# Nanobody mutations against a Ruminococcus RNA-binding protein

A phenylalanine on a β-strand, with an arginine-bearing loop just before it, marks the site examined on this target, an RNA-binding protein from Ruminococcus sp. The binder was a 126-residue nanobody. All structures and outcomes described here were predicted from a structural model and, though plausible, remain unverified by measurement.

Target sequence: MKTAVNVSKGLIVRATAGRESGRLFVITETENQYCMIADGKSRKLSSPKRKNPRHLQFTEKCVDLNNMTDRKLKKILSQYSEELT

Starting nanobody: QVQLVESGGGLVQPGGSLRLSCAASGSISSVINSGWYRQAPGKQRELVAHINSDGITNYADSVKGRFTISRDNAKNTVYLQMNSLKPEDTAVYYCNELTYDSSKGSYYGGGFYISWGQGTQVTVSS

A model of the two together, with the target as the first chain:
């Protein structure tokens, strides 16, 4: 894990600021200097939120977003969150 | 590209202290944030501490009040001061950094890069 990896869609992140601080999301897209994030709950895949990456903690875990649904994503993130605690 | 090297791990008795360092080298672009993570045998890697470019920090509940993350931008080094160590803190500790390279601002990836170190072992045992 010494090599820099370009940030890609599906990467699990945790918000570190704002109302969503502490909550988990996946990156759905990166654009210029911002990331789009979704959790299948308050930020659905069809309506992701634009977030400044300085307010995100990045993990090593990536989710395959092909054929992903809000219900599946919500479940995946919930399970991941439980495994961290 | 950026390379991260952790150091400062070792064997220490409960109640002891260690200071981990994460030195960054290579072509260092704008550092957005840095973090320390740990992974104990049989468990998933978990966040320990995080610091962004504004100096705002976040900690796992299990380490609040005992661990302090800091960054020395002149040395491109991130530190984790670990005090009041417990056997539960035994793990391999990894650092990471999120950087932005504007020369790579393509639609996919957007010029953002994650770098991870190889890890340093911390063992807390009497």
């Amino acid at each position: 894990m010494k090599t820099a990896v370009n940030v890609s869609k599906g990467l699990i992140v945790r918000a570190t600021a704002g109302r969503e601080s502490g909550r988990l999301f996946v990156i759905t897209e990166t654009e210029n200097q911002y990331c789009m994030i979704a959790d299948g709950k308050s930020r659905k895949l069809s309506s992701p939120k634009r977030k400044n990456p300085r307010h995100l903690q990045f993990t090593e875990k990536c989710v395959d977003l092909n054929n992903m649904t809000d219900r599946k994503l919500k479940k995946i993130l919930s399970q991941y969150s439980e495994e961290l605690t | 590209q950026v390379q991260l090297v952790e150091s400062g791990g070792g064997l220490v008795q409960p109640g002891g202290s260690l200071r981990l360092s994460c030195a960054a080298s290579g072509s260092i672009s704008s550092v957005i944030n840095s973090g320390w993570y740990r992974q104990a045998p049989g468990k998933q890697r978990e966040l320990v501490a995080h610091i962004n470019s504004d100096g705002i920090t976040n900690y796992a509940d299990s380490v609040k009040g005992r661990f302090t993350i800091s960054r020395d931008n002149a040395k491109n080094t991130v530190y984790l001061q670990m005090n009041s160590l417990k056997p539960e803190d035994t793990a391999v500790y990894y650092c990471n950094e999120l950087t932005y390279d504007s020369s790579k601002g393509s639609y996919y990836g957007g010029g953002f890069y994650i770098s991870w170190g190889q890890g340093t072992q911390v063992t807390v045992s009497s």

Residues are numbered sequentially along each chain, not by an antibody scheme, and every mutation is in the binder. The starting design, which had no reliably modelled position on the target, served as the first running best.

## 1. N52W and I114F

With N52W in CDR2 and I114F in CDR3 in place, predicted binding fell. Neither the parent nor this more aromatic variant docked convincingly, so contacts could not explain the decline. Both mutations were dropped.

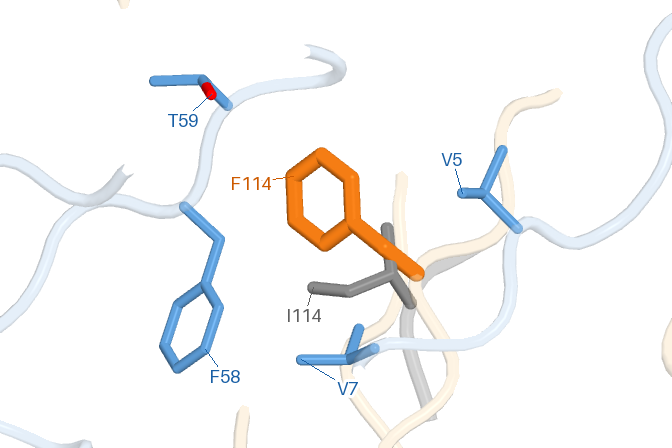
Binder I114F near target Val5, Val7 and Phe58, with the old side chain gray, the new one orange and target residues blue. Here and below, any dashes link polar atoms that lie close in one sampled model; a bond that most other predictions lack is treated as absent in the text.

## 2. D54Y

In the D54Y variant, the modelled bond with the target was stronger than in the running best. A defined pose emerged, in which this CDR2 tyrosine hydrogen-bonded to target Asn52 and lay against target Arg54. An aromatic ring suits the long, flat-ended arginine side chain and may have helped anchor the loop. D54Y was carried forward.

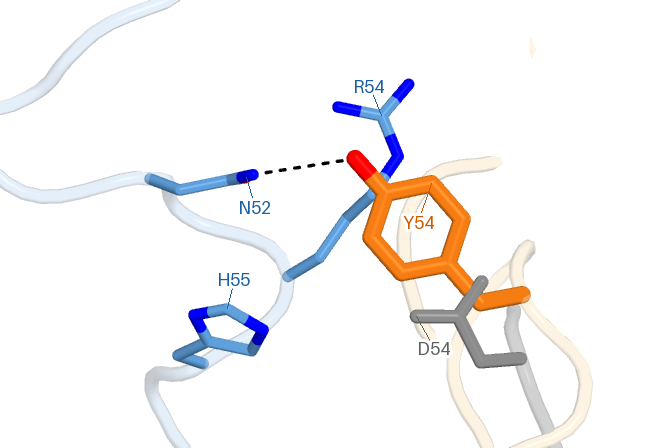
D54Y with target Asn52, Arg54 and His55.

## 3. L98Y

Carrying L98Y in CDR3, the binder was predicted to bind far worse than the running best. Leu98 had rested against target Phe58, whereas the tyrosine variant had no dependable pose. The larger, more polar side chain probably fitted poorly there, and leucine was retained.

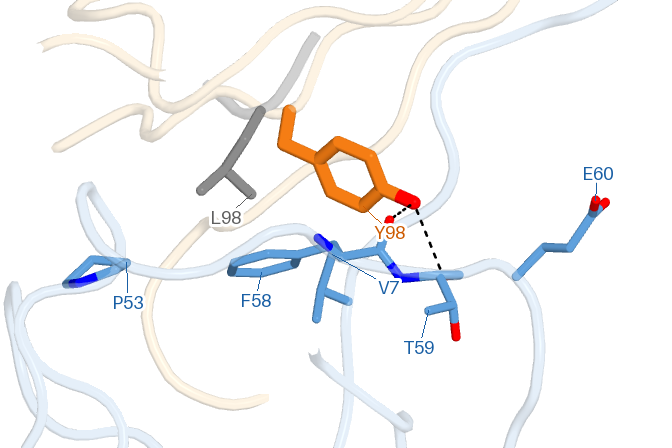
L98Y with target Val7, Phe58 and Glu60.

## 4. N33Q and I114M

When N33Q in CDR1 and I114M in CDR3 were assessed together, the binder far outperformed the running best in predicted binding. The pose shifted. Binder Asn33 had hydrogen-bonded to the backbone of target Pro53 and Leu56; the longer glutamine bonded to the backbone of Phe58 and lay against that residue. Met114 kept isoleucine's backbone pairing with target Val5 and contact with Val7, but exchanged Phe58 for Leu11 and Glu60.

Binder Ile32 moved from target Pro53 and Arg54 to Phe58, and binder Leu47 left target Gln57. Binder Tyr37 reached target Glu60, while binder Phe112 gained a backbone hydrogen bond to target Ser8. The flexible new side chains may have allowed a closer fit, although their contributions could not be separated. Both were kept.

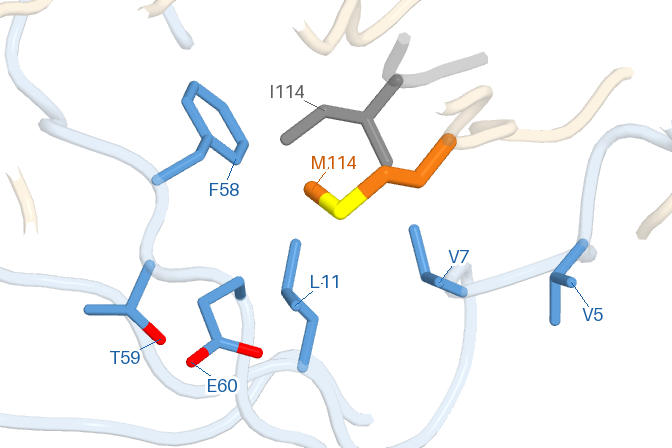
I114M with target Val5, Val7, Leu11, Phe58 and Glu60.

## 5. Y54D

Where Y54D was made, the binder's predicted affinity dropped sharply. The restored aspartate formed a salt bridge with target Arg54 in place of the ring contact, and binder Met114 lost target Leu11. Ion pairs near solvent often gain little over hydration, which may explain why the opposite charge could not replace tyrosine. Tyr54 stayed.

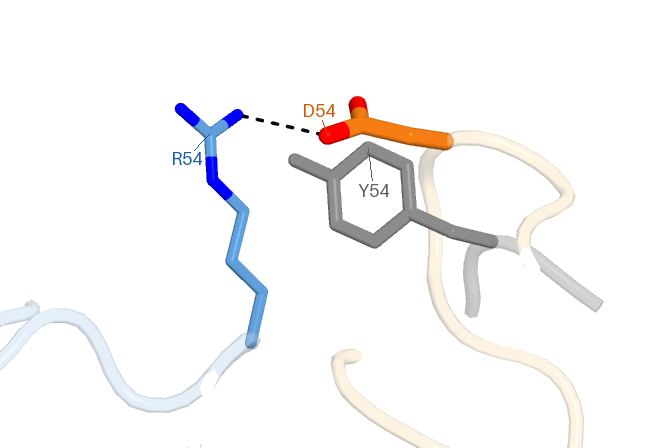
Y54D with target Arg54.

## 6. F112L and M114V

With F112L and M114V in CDR3, computed binding fell steeply and the pose became uncertain. Binder Phe112 had touched target Thr30, Gln33, Cys35 and Pro53, and Met114 had touched Val7, Leu11 and Glu60. Their backbones had also paired with target Val7 and Val5, respectively. The smaller side chains probably left this region underfilled, but neither was isolated here, and both were discarded.

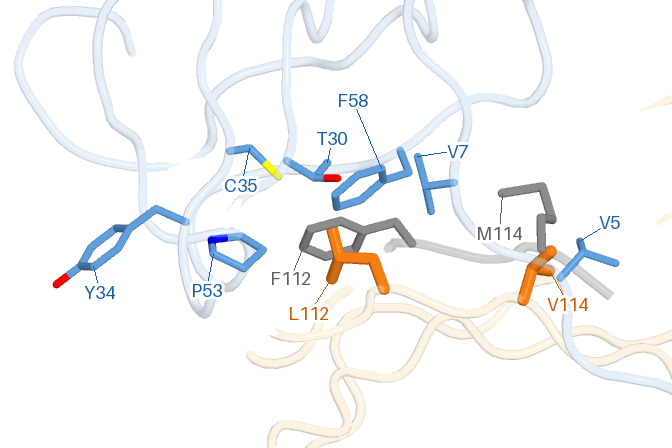
F112L and M114V with target Val5, Val7, Thr30, Cys35 and Pro53.

## 7. G105N

In the G105N variant, the predicted bond was about as strong as in the running best. Neither side chain at this CDR3 position engaged the target consistently, and binder Phe112 lost its contact with target Gln33 at no evident cost. Glycine was retained.

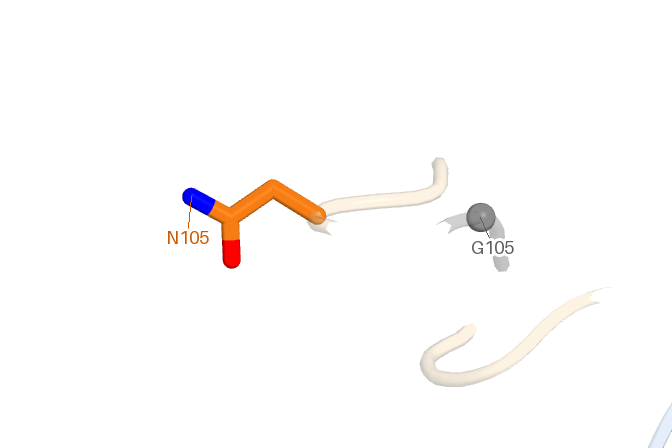
G105N, with the old binder laid onto the new pose and no target residue close enough to draw.

## 8. L98Y

Carrying L98Y, now alongside Gln33 and Met114, the binder was expected to bind worse than the running best. Tyr98 kept leucine's contact with target Phe58, reached Val7 and hydrogen-bonded to the Thr59 backbone. Contacts also appeared with target Pro53, Arg54 and Gln57. However, binder Met114 lost target Leu11 and Glu60, and binder Phe112 lost its bond to target Ser8. The bulky ring apparently made its contacts at its neighbours' expense, and it was not adopted.

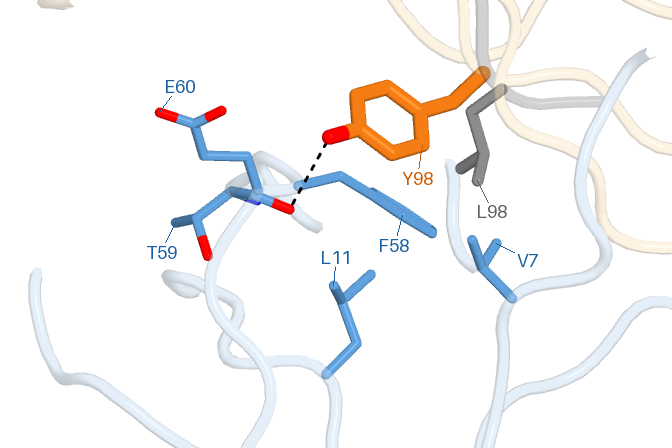
L98Y with target Val7, Leu11, Phe58, Thr59 and Glu60.

## 9. S106R

When S106R was assessed, the binder performed like the running best in predicted binding. Neither serine nor arginine at this CDR3 position held a lasting target contact, so the added charge appeared to find no partner. The running best was unchanged.

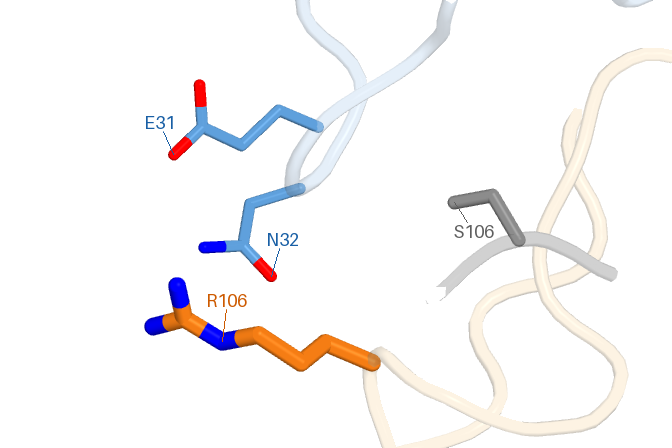
S106R near target Glu31 and Asn32, with the old binder laid onto the new pose.

## 10. Y108T

Where Y108T was made, modelled affinity was preserved. The CDR3 tyrosine had only grazed target Glu29, Thr30, Glu31 and Asn32, and threonine made no persistent contact. The ring evidently contributed little, but removing it brought no advantage, so it stayed.

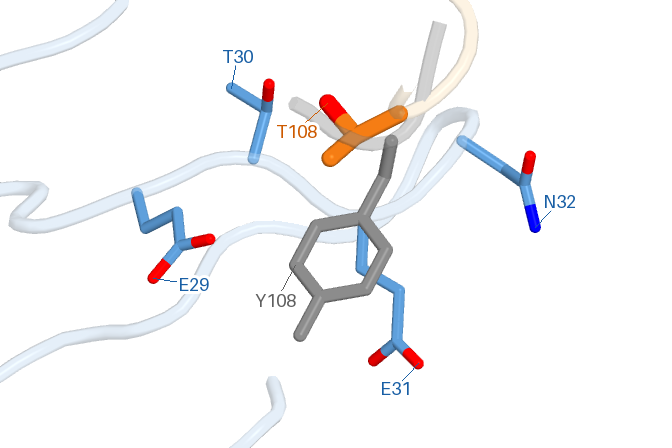
Y108T with target Glu29, Thr30, Glu31 and Asn32.

## 11. Y107E

With Y107E in place, predicted binding stayed level. Both tyrosine and glutamate lacked a stable target contact, suggesting that this stretch of CDR3 lay outside the interface. The mutation was not kept.

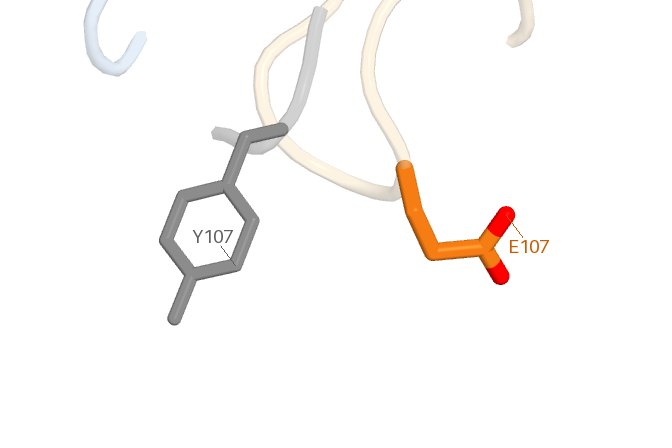
Y107E, with the old binder laid onto the new pose and no target residue within drawing range.

## 12. F112A

In the F112A variant, the computed bond was much weaker than in the running best. Alanine removed the ring that had sat among target Thr30, Gln33, Cys35 and Pro53, and no reliable pose remained. Although alanine could in principle make the same backbone bonds to Val7 and Ser8, the ring seemed necessary to hold the segment in place. Phe112 was retained.

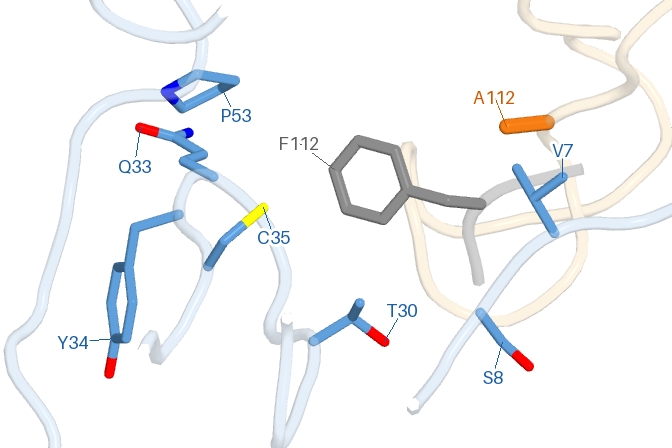
F112A with target Val7, Ser8, Thr30, Gln33, Cys35 and Pro53.

## 13. Y113F

Carrying Y113F in CDR3, the binder was predicted to bind like the running best. Tyrosine had lain against target Ala4 and Asn6 and hydrogen-bonded to Asn6. Phenylalanine lost that bond, kept the other contacts and also touched Val5. The hydroxyl thus appeared dispensable, although tyrosine remained in the design.

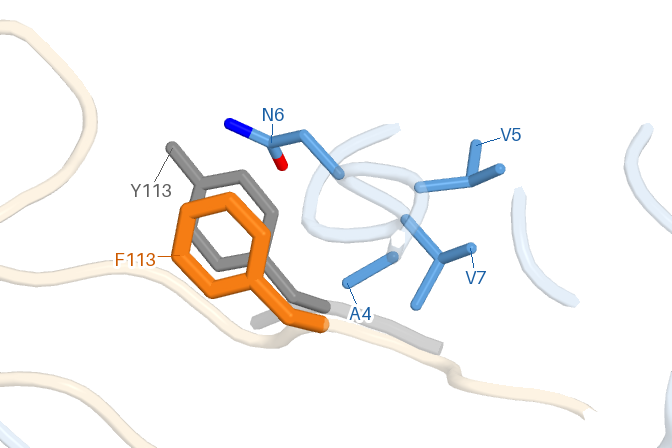
Y113F with target Ala4, Val5 and Asn6.

## 14. Y113P

When Y113P was assessed, the binder fell far short of the running best in predicted binding. The contacts with target Ala4 and Asn6 gave way to an unresolved pose. Proline removes the aromatic ring and restricts the backbone, which may have disrupted the strand-like pairing made by binder residues 112 and 114. It was discarded.

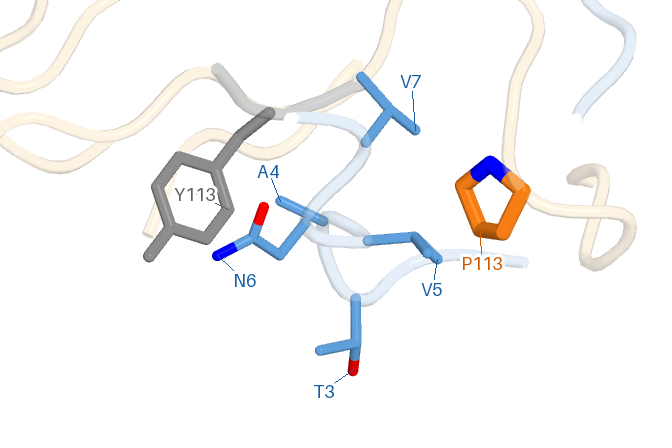
Y113P near target Ala4, Val5 and Asn6, with the variant laid onto the earlier design's pose.

## 15. Y113M

Where Y113M was made, expected affinity declined greatly. Methionine touched target Ala4, Val5 and Asn6, as phenylalanine had, so its own contacts did not explain the result. Elsewhere, binder Phe112 lost its bond to target Ser8 and binder Met114 left target Val7. Binder Ile32 moved from target Phe58 to Pro53 and Arg54, and binder Asn52 bonded to the Arg54 backbone. A rigid ring may support the adjoining residues better than a flexible chain. Tyr113 stayed.

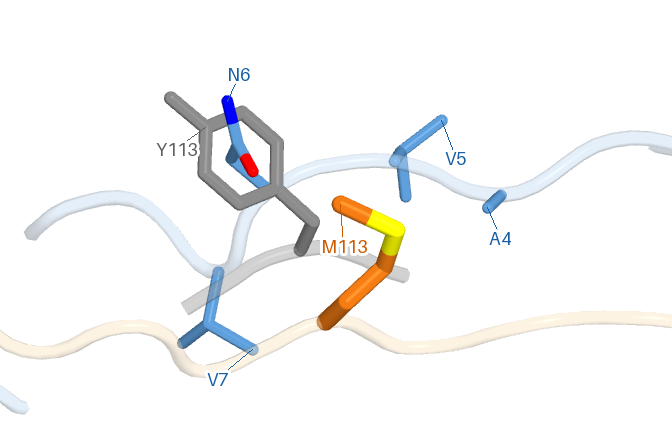
Y113M with target Ala4, Val5, Asn6 and Val7.

## 16. L98I

With L98I in place, predicted binding rose. Isoleucine touched target Phe58 just as leucine had, and the new contacts arose elsewhere. Binder Ser30 hydrogen-bonded to target Arg54, binder Asn52 bonded to that arginine's backbone, and binder Ile32 added target Pro53. A different shape at the same size may have seated CDR1 and CDR2 more favorably. L98I joined the running best.

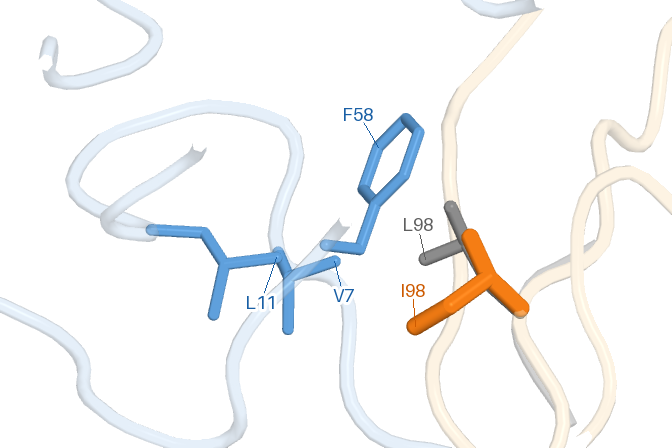
L98I with target Val7, Leu11 and Phe58.

## 17. N58K and Y108S

In the variant with N58K in CDR2 and Y108S in CDR3, the modelled bond was about as strong as in the running best. Lysine preserved asparagine's contact with target Gln57 but brought a like charge near target Arg14. Serine gave up tyrosine's marginal contacts with target Thr30 and Asn32. Both positions seemed tolerant, and neither mutation was adopted.

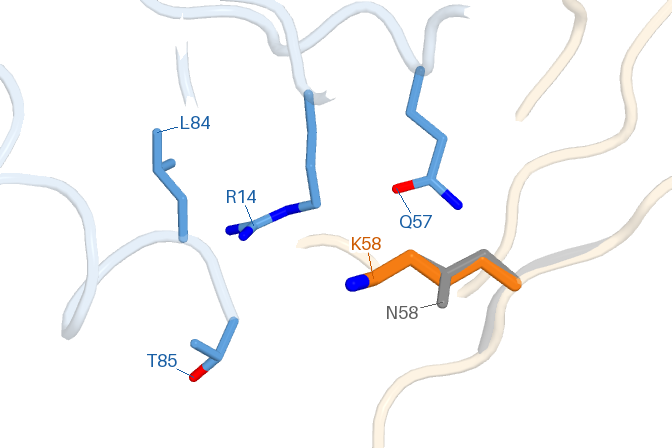
N58K with target Arg14 and Gln57.

## 18. S53D and I98V

Carrying S53D in CDR2 and I98V in CDR3, the binder was predicted to bind much worse than the running best. Aspartate turned serine's hydrogen bond with target Arg54 into a salt bridge, and valine still touched target Phe58. However, binder Ile32 shifted from Phe58 to Arg54, binder Tyr37 lost target Glu60, and binder Asn58 lost target Gln57. Either the charge or the smaller side chain could have unsettled the interface. Both were dropped.

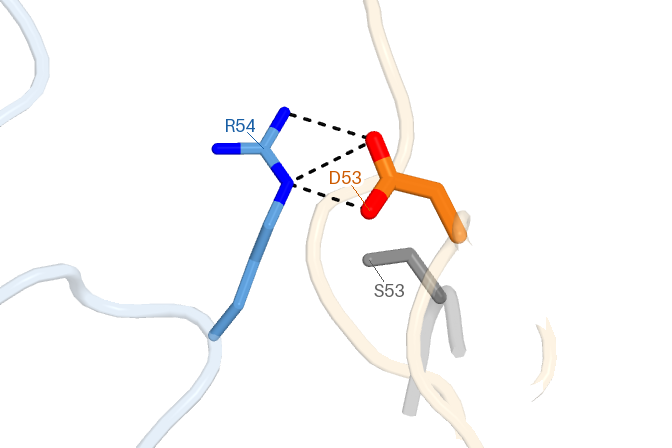
S53D with target Arg54.

## 19. N58S and Y113Q

When N58S and Y113Q were assessed, the binder greatly underperformed the running best in computed binding. Ser58 hydrogen-bonded to target Gln57, which asparagine had simply touched. Gln113 only brushed target Val5, Asn6 and Val7, losing tyrosine's close fit and bond to Asn6. Binder Met114 left Val7 and binder Ser30 lost target Arg54, despite new contacts with Arg54 and Thr3 elsewhere. Loss of the ring was the likelier cause, given step 15, but was not isolated. Neither mutation was kept.

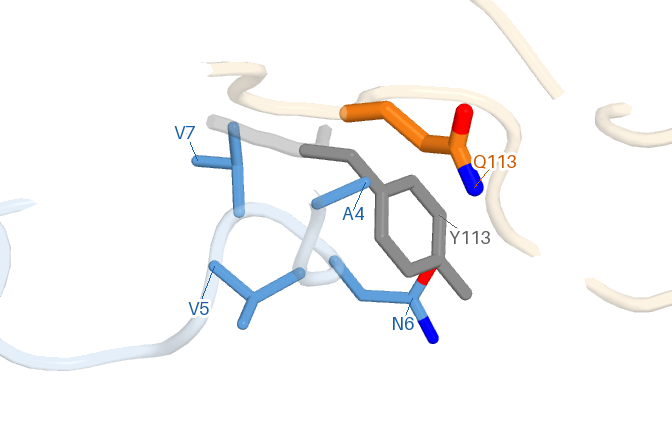
Y113Q with target Ala4, Val5, Asn6 and Val7.

## The best design and what the predictions favor

The best design came from step 16 and carried N33Q, D54Y, L98I and I114M. It had a confidently modelled interface and was predicted to bind far better than the start.

Final nanobody: QVQLVESGGGLVQPGGSLRLSCAASGSISSVIQSGWYRQAPGKQRELVAHINSYGITNYADSVKGRFTISRDNAKNTVYLQMNSLKPEDTAVYYCNEITYDSSKGSYYGGGFYMSWGQGTQVTVSS

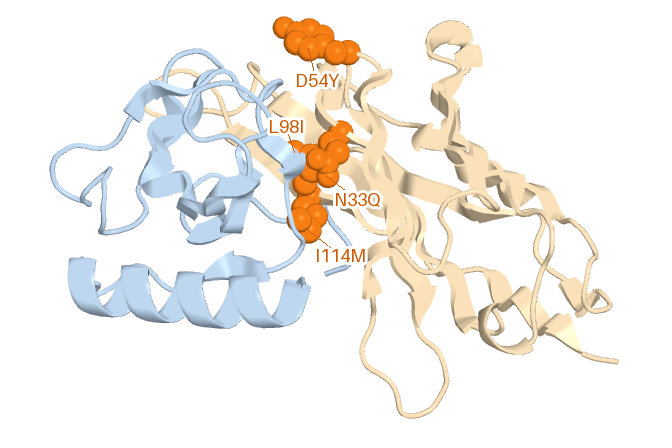
The final complex, with the target pale blue, the binder pale orange and side chains that differ from the start as orange spheres.

The predictions favored a CDR3 that paired its backbone with target Val5 and Val7 through binder positions 114 and 112. Phenylalanine suited position 112, between target Thr30, Cys35 and Pro53, and either tyrosine or phenylalanine suited 113, along target Ala4 to Asn6. Methionine at 114 reached target Val7, Leu11 and Glu60, although its benefit was seen only together with glutamine at 33.

Target Phe58 was best surrounded by binder Ile32, Gln33 and a medium-sized aliphatic residue at 98, with isoleucine preferred. Target Arg54 was best met by tyrosine at binder position 54 and neutral hydrogen-bonding partners at 30, 52 and 53. Framework Tyr37, Arg45 and Trp116 surrounded target Glu60, with Arg45 forming a salt bridge, but these were never varied.

Binder positions 105 to 108 tolerated the mutations tried and offered no gain. The predictions argued against shrinking Phe112, removing the ring at 113 or placing tyrosine at 98. They also disfavored both variants that put an aspartate against target Arg54, despite the salt bridges formed.